Interviewer: What chemical problem does this site pose?

Designer: The target is an XRE family transcriptional regulator from Rothia, possibly just one domain of it. Its helices and loops mix charged, polar and greasy groups, so a binder must cover the greasy ones without stranding the others. All structures and outcomes here are model predictions, untested by experiment.

Interviewer: The target sequence is: MSYKEQIARNVRAEMARQGLTQRELATVLNVSRQSVNSRLTCKVEFKVNELKLIADHLGIDVENLYKTSGAQVVAA

The starting nanobody, numbered sequentially rather than by an antibody scheme, is: QVQLVESGGGLVQAEGSLRLSCLVSGDVFSIHNMGWYRQAPGKQREFVARILPGGDTFYADSVRGRFTISKDNSKKTLYLQMGSLQPEDTAVYYCRLITPSNYWGQGTQVTVSS

Predicted complex (target, then binder):
Amino acid sequence: MSYKEQIARNVRAEMARQGLTQRELATVLNVSRQSVNSRLTCKVEFKVNELKLIADHLGIDVENLYKTSGAQVVAA
Amino acid sequence: QVQLVESGGGLVQAEGSLRLSCLVSGDVFSIHNMGWYRQAPGKQREFVARILPGGDTFYADSVRGRFTISKDNSKKTLYLQMGSLQPEDTAVYYCRLITPSNYWGQGTQVTVSS
């Protein structure tokens, strides 16, 4: 699994854990929903600032989005 | 330093309503996302609703249309108006100040009888 794929997988996991929809994510990133989908399906990489915006929005450390494996504690 | 105190839980019959309140100490209320989560017996804690500093709101599909999250910055209070309650809404409800430090309240029990 590529690093890009791992990041997208981590973002999708946090989205599911915290009820973040693609619509809300598009608002957070100030992009179209199509642009969100392109990132989530690994057609385009998430930018570093985009990952920071997601982490801030969800109240997690941005490092959680970069990890390659390990248990995720249930996000509050 | 930052403390969150929930109130307003209780026992209510199906189709009833409750309003939960969460009083937040400190000057951090207006600048962070806030949310409600719940944990039913034997289940993992789940997202219910989130409100952003600008007022935008987001809801879990299971509660959309029945619950309304709101806040009053002057009272430093987060609210969850719960309508059309069903037995599956029975849970401990927690408010959360969404930061990397993750501040949670102690929870308030909501029990919906059939």

Substitutions refer to the binder. What does G54N+F58W in CDR2 do?

Designer: The start has no reliable pose, so neither old residue has contacts to describe. The pair is predicted to improve binding and becomes the current lead. W58 lies against target R23 and E24, while N54 makes no lasting contact. The larger ring plausibly covers those long side chains better, though this trial cannot separate the two changes.

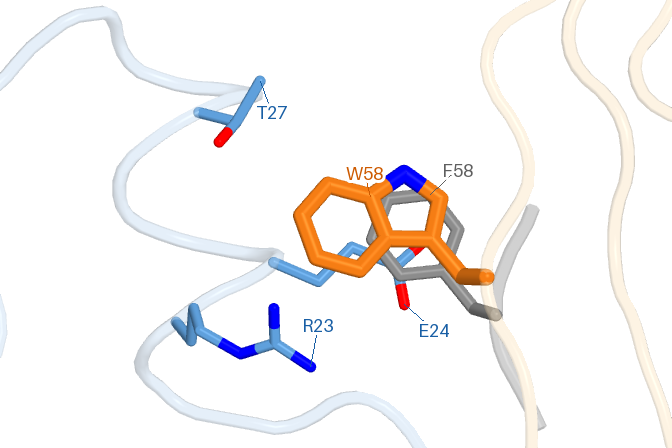
F58W beside target R23, E24 and T27, with the old side chain gray, the new one orange and target residues blue. These views use one predicted model apiece and draw its polar contacts as dashes; the description keeps to bonds found in a majority of the models.

Interviewer: And N102S, in CDR3?

Designer: N102 has no persistent target contact. Predicted binding is essentially unchanged, so the lead stands. Serine only grazes target G59, suggesting a peripheral position.

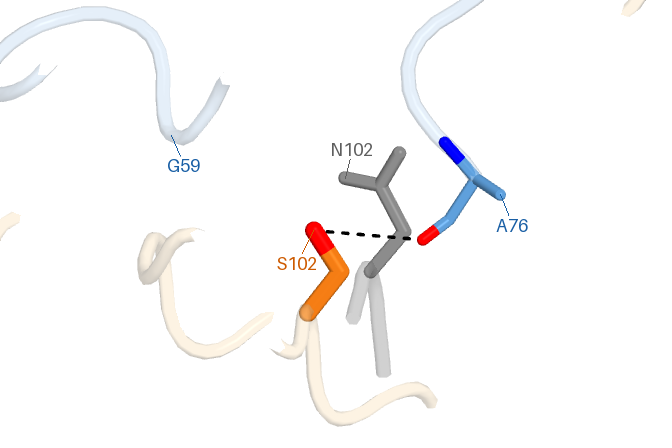
N102S with target G59 and A76.

Interviewer: What about R50Y+P100F?

Designer: R50, in CDR2, hydrogen-bonds to the backbone of target Q18 and forms a salt bridge with E24. P100, in CDR3, rests on target G59 and I60. The calculation strongly disfavors the pair, and no dependable pose remains. Tyrosine lacks the charge for the bridge, and phenylalanine trades proline's rigidity for bulk; either could be responsible.

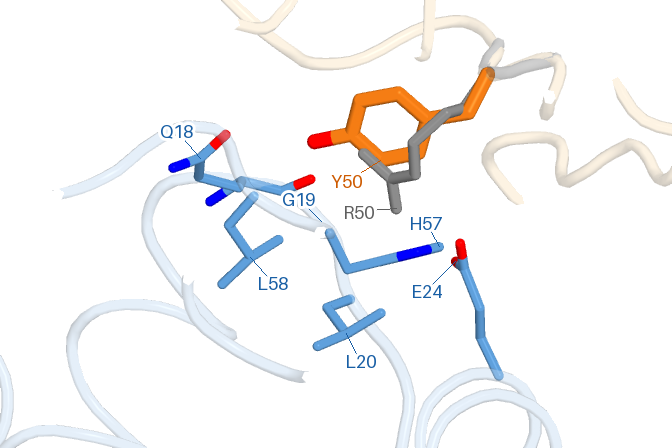
R50Y overlaid on the earlier pose, near target Q18, G19 and E24.

Interviewer: How does P100D+N102A fare?

Designer: P100 sits on target G59 and I60, while N102 holds nothing steadily. This is expected to reduce affinity sharply, and the pose becomes uncertain. Aspartate would put a negative charge on a nonpolar patch near target D61, which may explain it, although alanine's part is unknown.

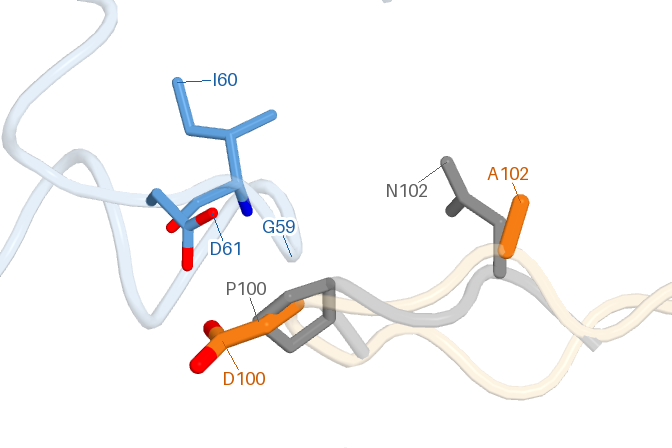
P100D+N102A overlaid on the earlier pose, with target G59, I60 and D61.

Interviewer: What happens with I98Y?

Designer: I98, in CDR3, leans on target L58. Tyrosine is expected to enhance affinity greatly and joins the current lead. It keeps that contact, and binder R50 gains a hydrogen bond to the backbone of target G19. The broad ring probably seats the loop better, helping polar groups align elsewhere.

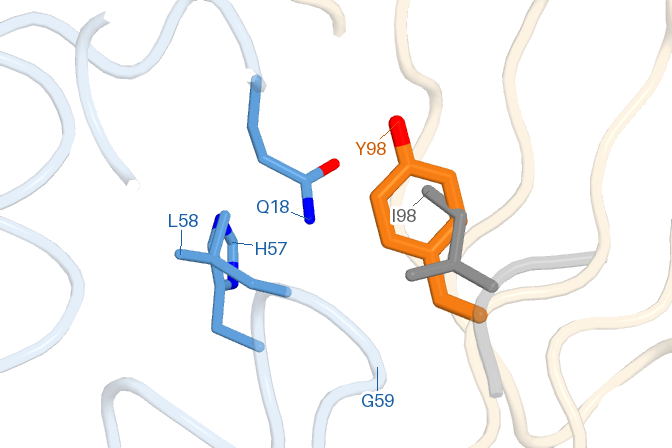
I98Y among target Q18, H57, L58 and G59.

Interviewer: And D56E+T99I?

Designer: D56, in CDR2, has no stable contact, and T99, in CDR3, just brushes target G59. Together they are predicted to impair binding, so neither is kept. E56 skims target T27 and I99 still brushes G59. Such faint contacts don't explain the loss.

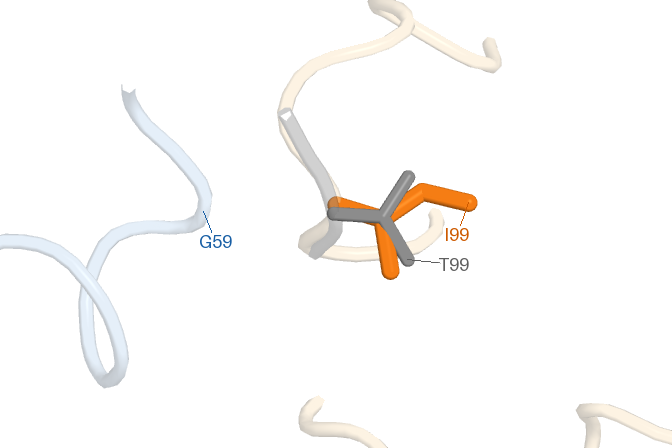
T99I next to target G59.

Interviewer: What of R50W+P100N?

Designer: R50 now bonds to the backbones of target Q18 and G19 as well as pairing with E24, and P100 rests on I60. Predicted binding is heavily impaired, with no convincing pose. Tryptophan cannot reproduce arginine's charged fan of hydrogen-bond donors, and polar asparagine seems a poor partner for isoleucine.

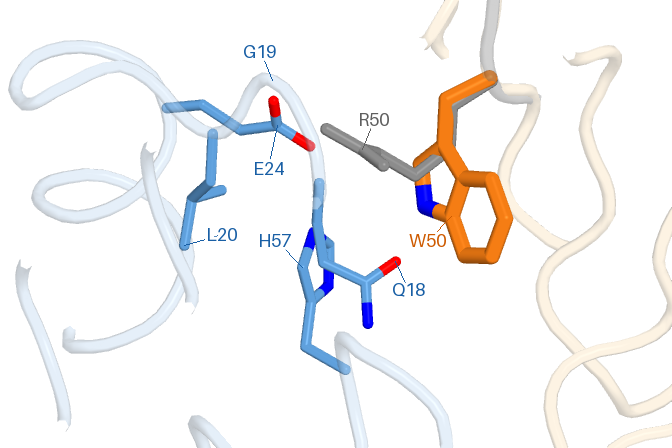
R50W overlaid on the earlier pose, near target Q18, G19 and E24.

Interviewer: And R50Q+W58H?

Designer: R50 holds those same three partners, and W58 spans target R23, E24 and T27. This pair is strongly disfavored, leaving the placement unresolved. Glutamine is neutral and histidine's ring is smaller, so both of E24's partners are probably weakened at once.

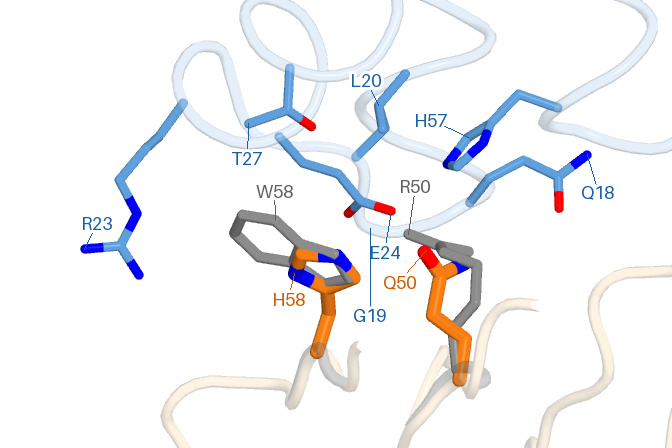
R50Q+W58H overlaid on the earlier pose, with target Q18, G19, R23, E24 and T27.

Interviewer: What does T99I do alone?

Designer: T99 has only its glancing contact with target G59. Yet isoleucine is expected to reduce affinity severely, and the pose is no longer trustworthy. Perhaps this position prefers a polar group, but the contacts explain neither the size of the loss nor why it is milder alongside D56E.

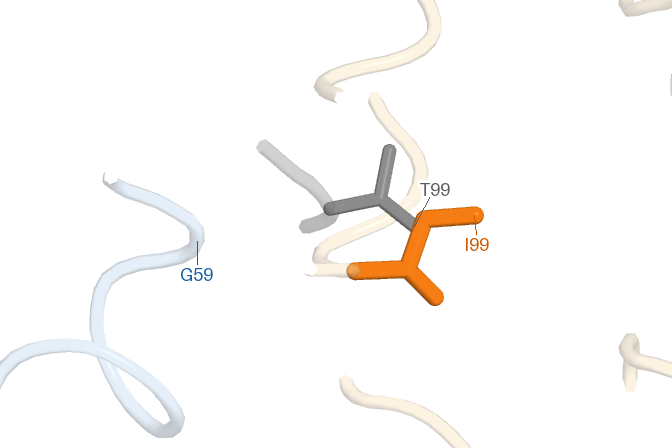
T99I alone, beside target G59.

Interviewer: How about R96S+T99S?

Designer: R96, in CDR3, hydrogen-bonds to target Q18 and to the backbones of L58 and G59, while T99 grazes G59. The calculation disfavors this by a wide margin and finds no firm pose. Serine is likely too short to bridge R96's partners, though T99S may contribute.

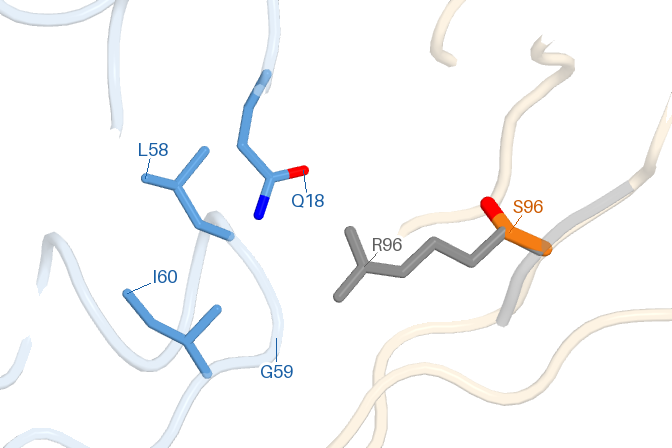
R96S overlaid on the earlier pose, with target Q18, L58 and G59.

Interviewer: And I31T, in CDR1?

Designer: I31 makes no sustained target contact. The calculation is indifferent, and the current lead stays. Threonine makes none either, so the position probably lies outside the interface.

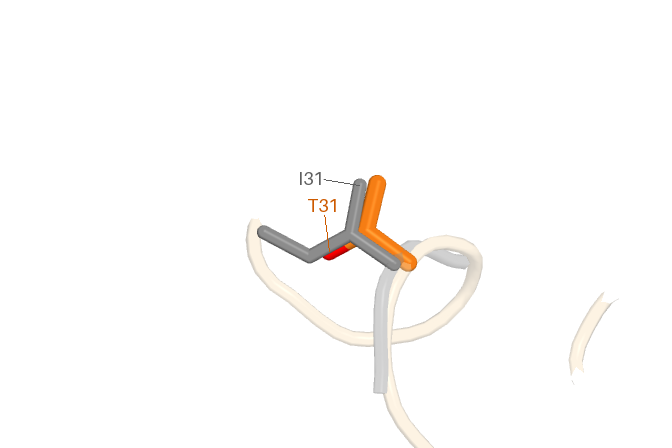
I31T, with no target residue close enough to draw.

Interviewer: What about R50T+P100G?

Designer: R50 ties together target Q18, G19 and E24, and P100 covers I60. A large drop in affinity is expected, with no reliable pose. Threonine presumably falls short of arginine's partners, while glycine removes a packing surface and loosens the loop.

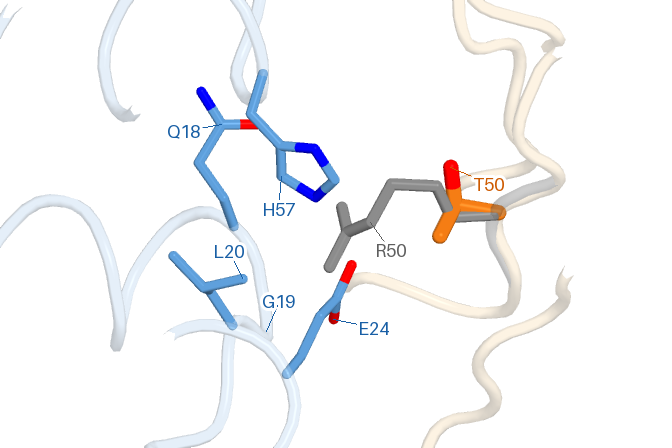
R50T overlaid on the earlier pose, near target Q18, G19 and E24.

Interviewer: And T57A+W58F?

Designer: Binder T57 has no regular contact, while W58 lies across target R23, E24 and T27. The pair is predicted to impair binding greatly. A57 stays unengaged and F58 retains only E24, although binder Y98 picks up target G59. Lost ring coverage is the likely cause, but alanine could also alter CDR2.

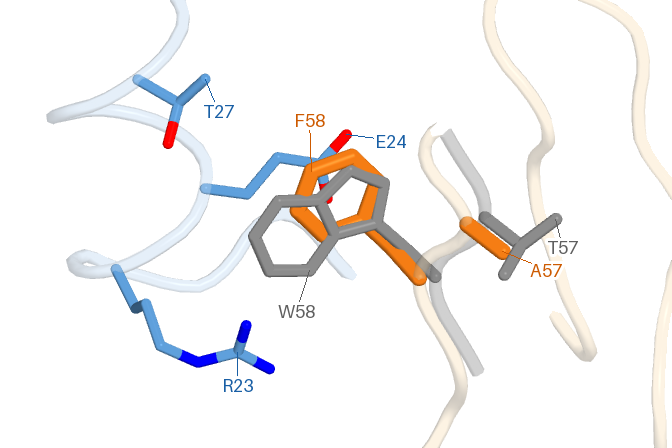
T57A+W58F with target R23, E24 and T27.

Interviewer: What does R50G do?

Designer: R50 supplies the bonds to the target's Q18 and G19 backbone and the E24 bridge. Glycine is strongly disfavored, and no secure pose emerges. As a lone substitution, it shows that the prediction depends on this side chain, presumably through those bonds.

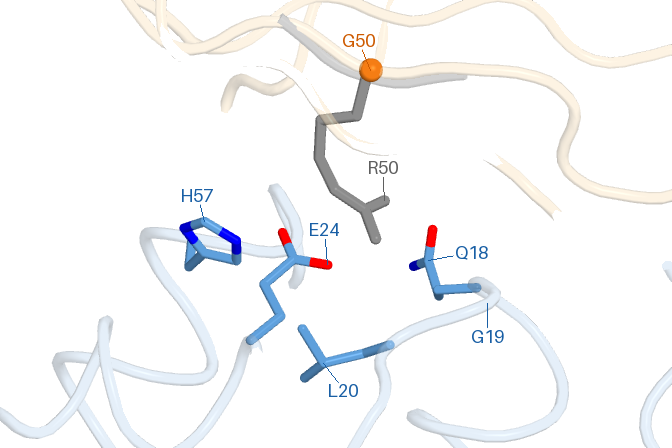
R50G overlaid on the earlier pose, near target Q18, G19 and E24.

Interviewer: How about I31T+T99D?

Designer: I31 is unengaged and T99 skims target G59. This pair is expected to enhance affinity and becomes the current lead. T31 remains unengaged, D99 still skims G59, and binder Y98 now also packs against G59. Since I31T alone is neutral, aspartate is the likelier contributor, perhaps by adjusting the loop, but it is never tried alone.

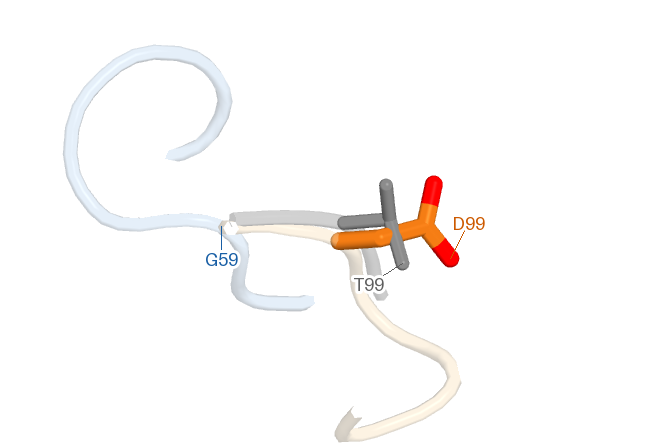
T99D beside target G59.

Interviewer: And R50K?

Designer: R50 still engages target Q18, G19 and E24. Lysine is predicted to impair binding severely, leaving no credible pose. Positive charge alone therefore seems insufficient: arginine's longer reach and flat guanidinium group can serve several acceptors at once.

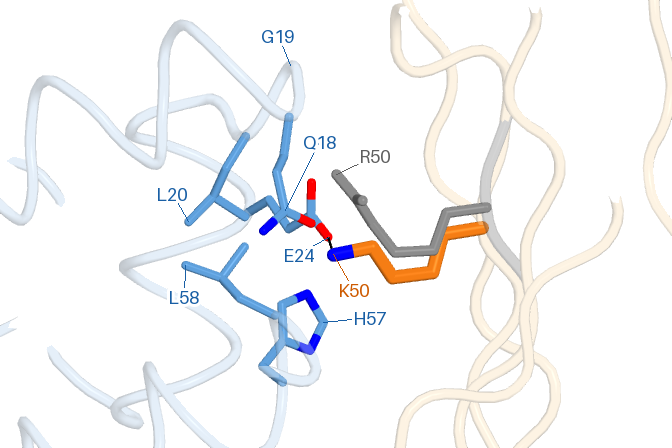
R50K with target Q18, G19 and E24.

Interviewer: What about R96S+P100L?

Designer: R96 bonds to target Q18, L58 and G59, and P100 lies on G59 and I60. The calculation strongly disfavors the pair, and the pose is again doubtful. Serine likely forfeits the hydrogen bonds, and leucine, though nonpolar, lacks proline's backbone constraint. Their shares cannot be separated.

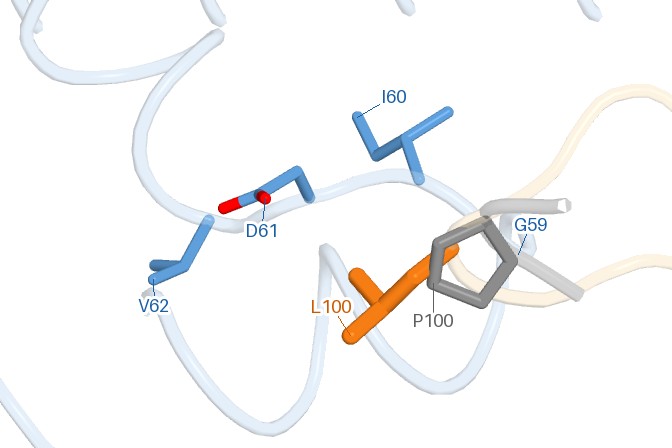
P100L overlaid on the earlier pose, with target G59, I60 and D61.

Interviewer: Which design comes out best overall?

Designer: The one carrying I31T+G54N+F58W+I98Y+T99D, which has a confidently modelled interface and is expected to bind far better than the start. Its sequence is: QVQLVESGGGLVQAEGSLRLSCLVSGDVFSTHNMGWYRQAPGKQREFVARILPNGDTWYADSVRGRFTISKDNSKKTLYLQMGSLQPEDTAVYYCRLYDPSNYWGQGTQVTVSS

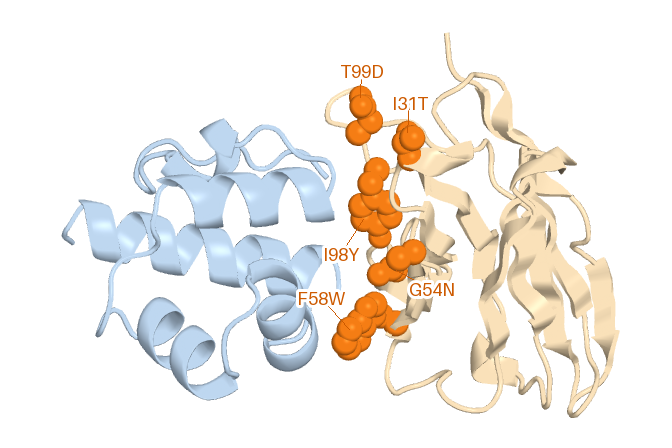
The final complex, with the target pale blue, the binder pale orange and side chains that differ from the start as orange spheres.

Interviewer: So what does this target want from a binder?

Designer: The predictions favor two arginines that reach target backbone: R50 for Q18 and G19, plus the E24 charge, and R96 for L58 and G59, plus the Q18 side chain. They favor broad aromatics, with W58 over target R23, E24 and T27, and Y98 over L58 and G59. Compact P100 covers target G59 and I60, although it and R96 are only ever changed in pairs. Around these, binder N33 and Y37 hydrogen-bond to target H57 and Q18 respectively, F47 packs against Q18 and G19, and L52 against H57.

The calculation argues against replacing R50, even with lysine, and against isoleucine at binder position 99, where aspartate appears welcome. Shrinking W58 or replacing R96 or P100 also looks risky. Binder R64 sits near target R23, a possible repulsion that no trial examines.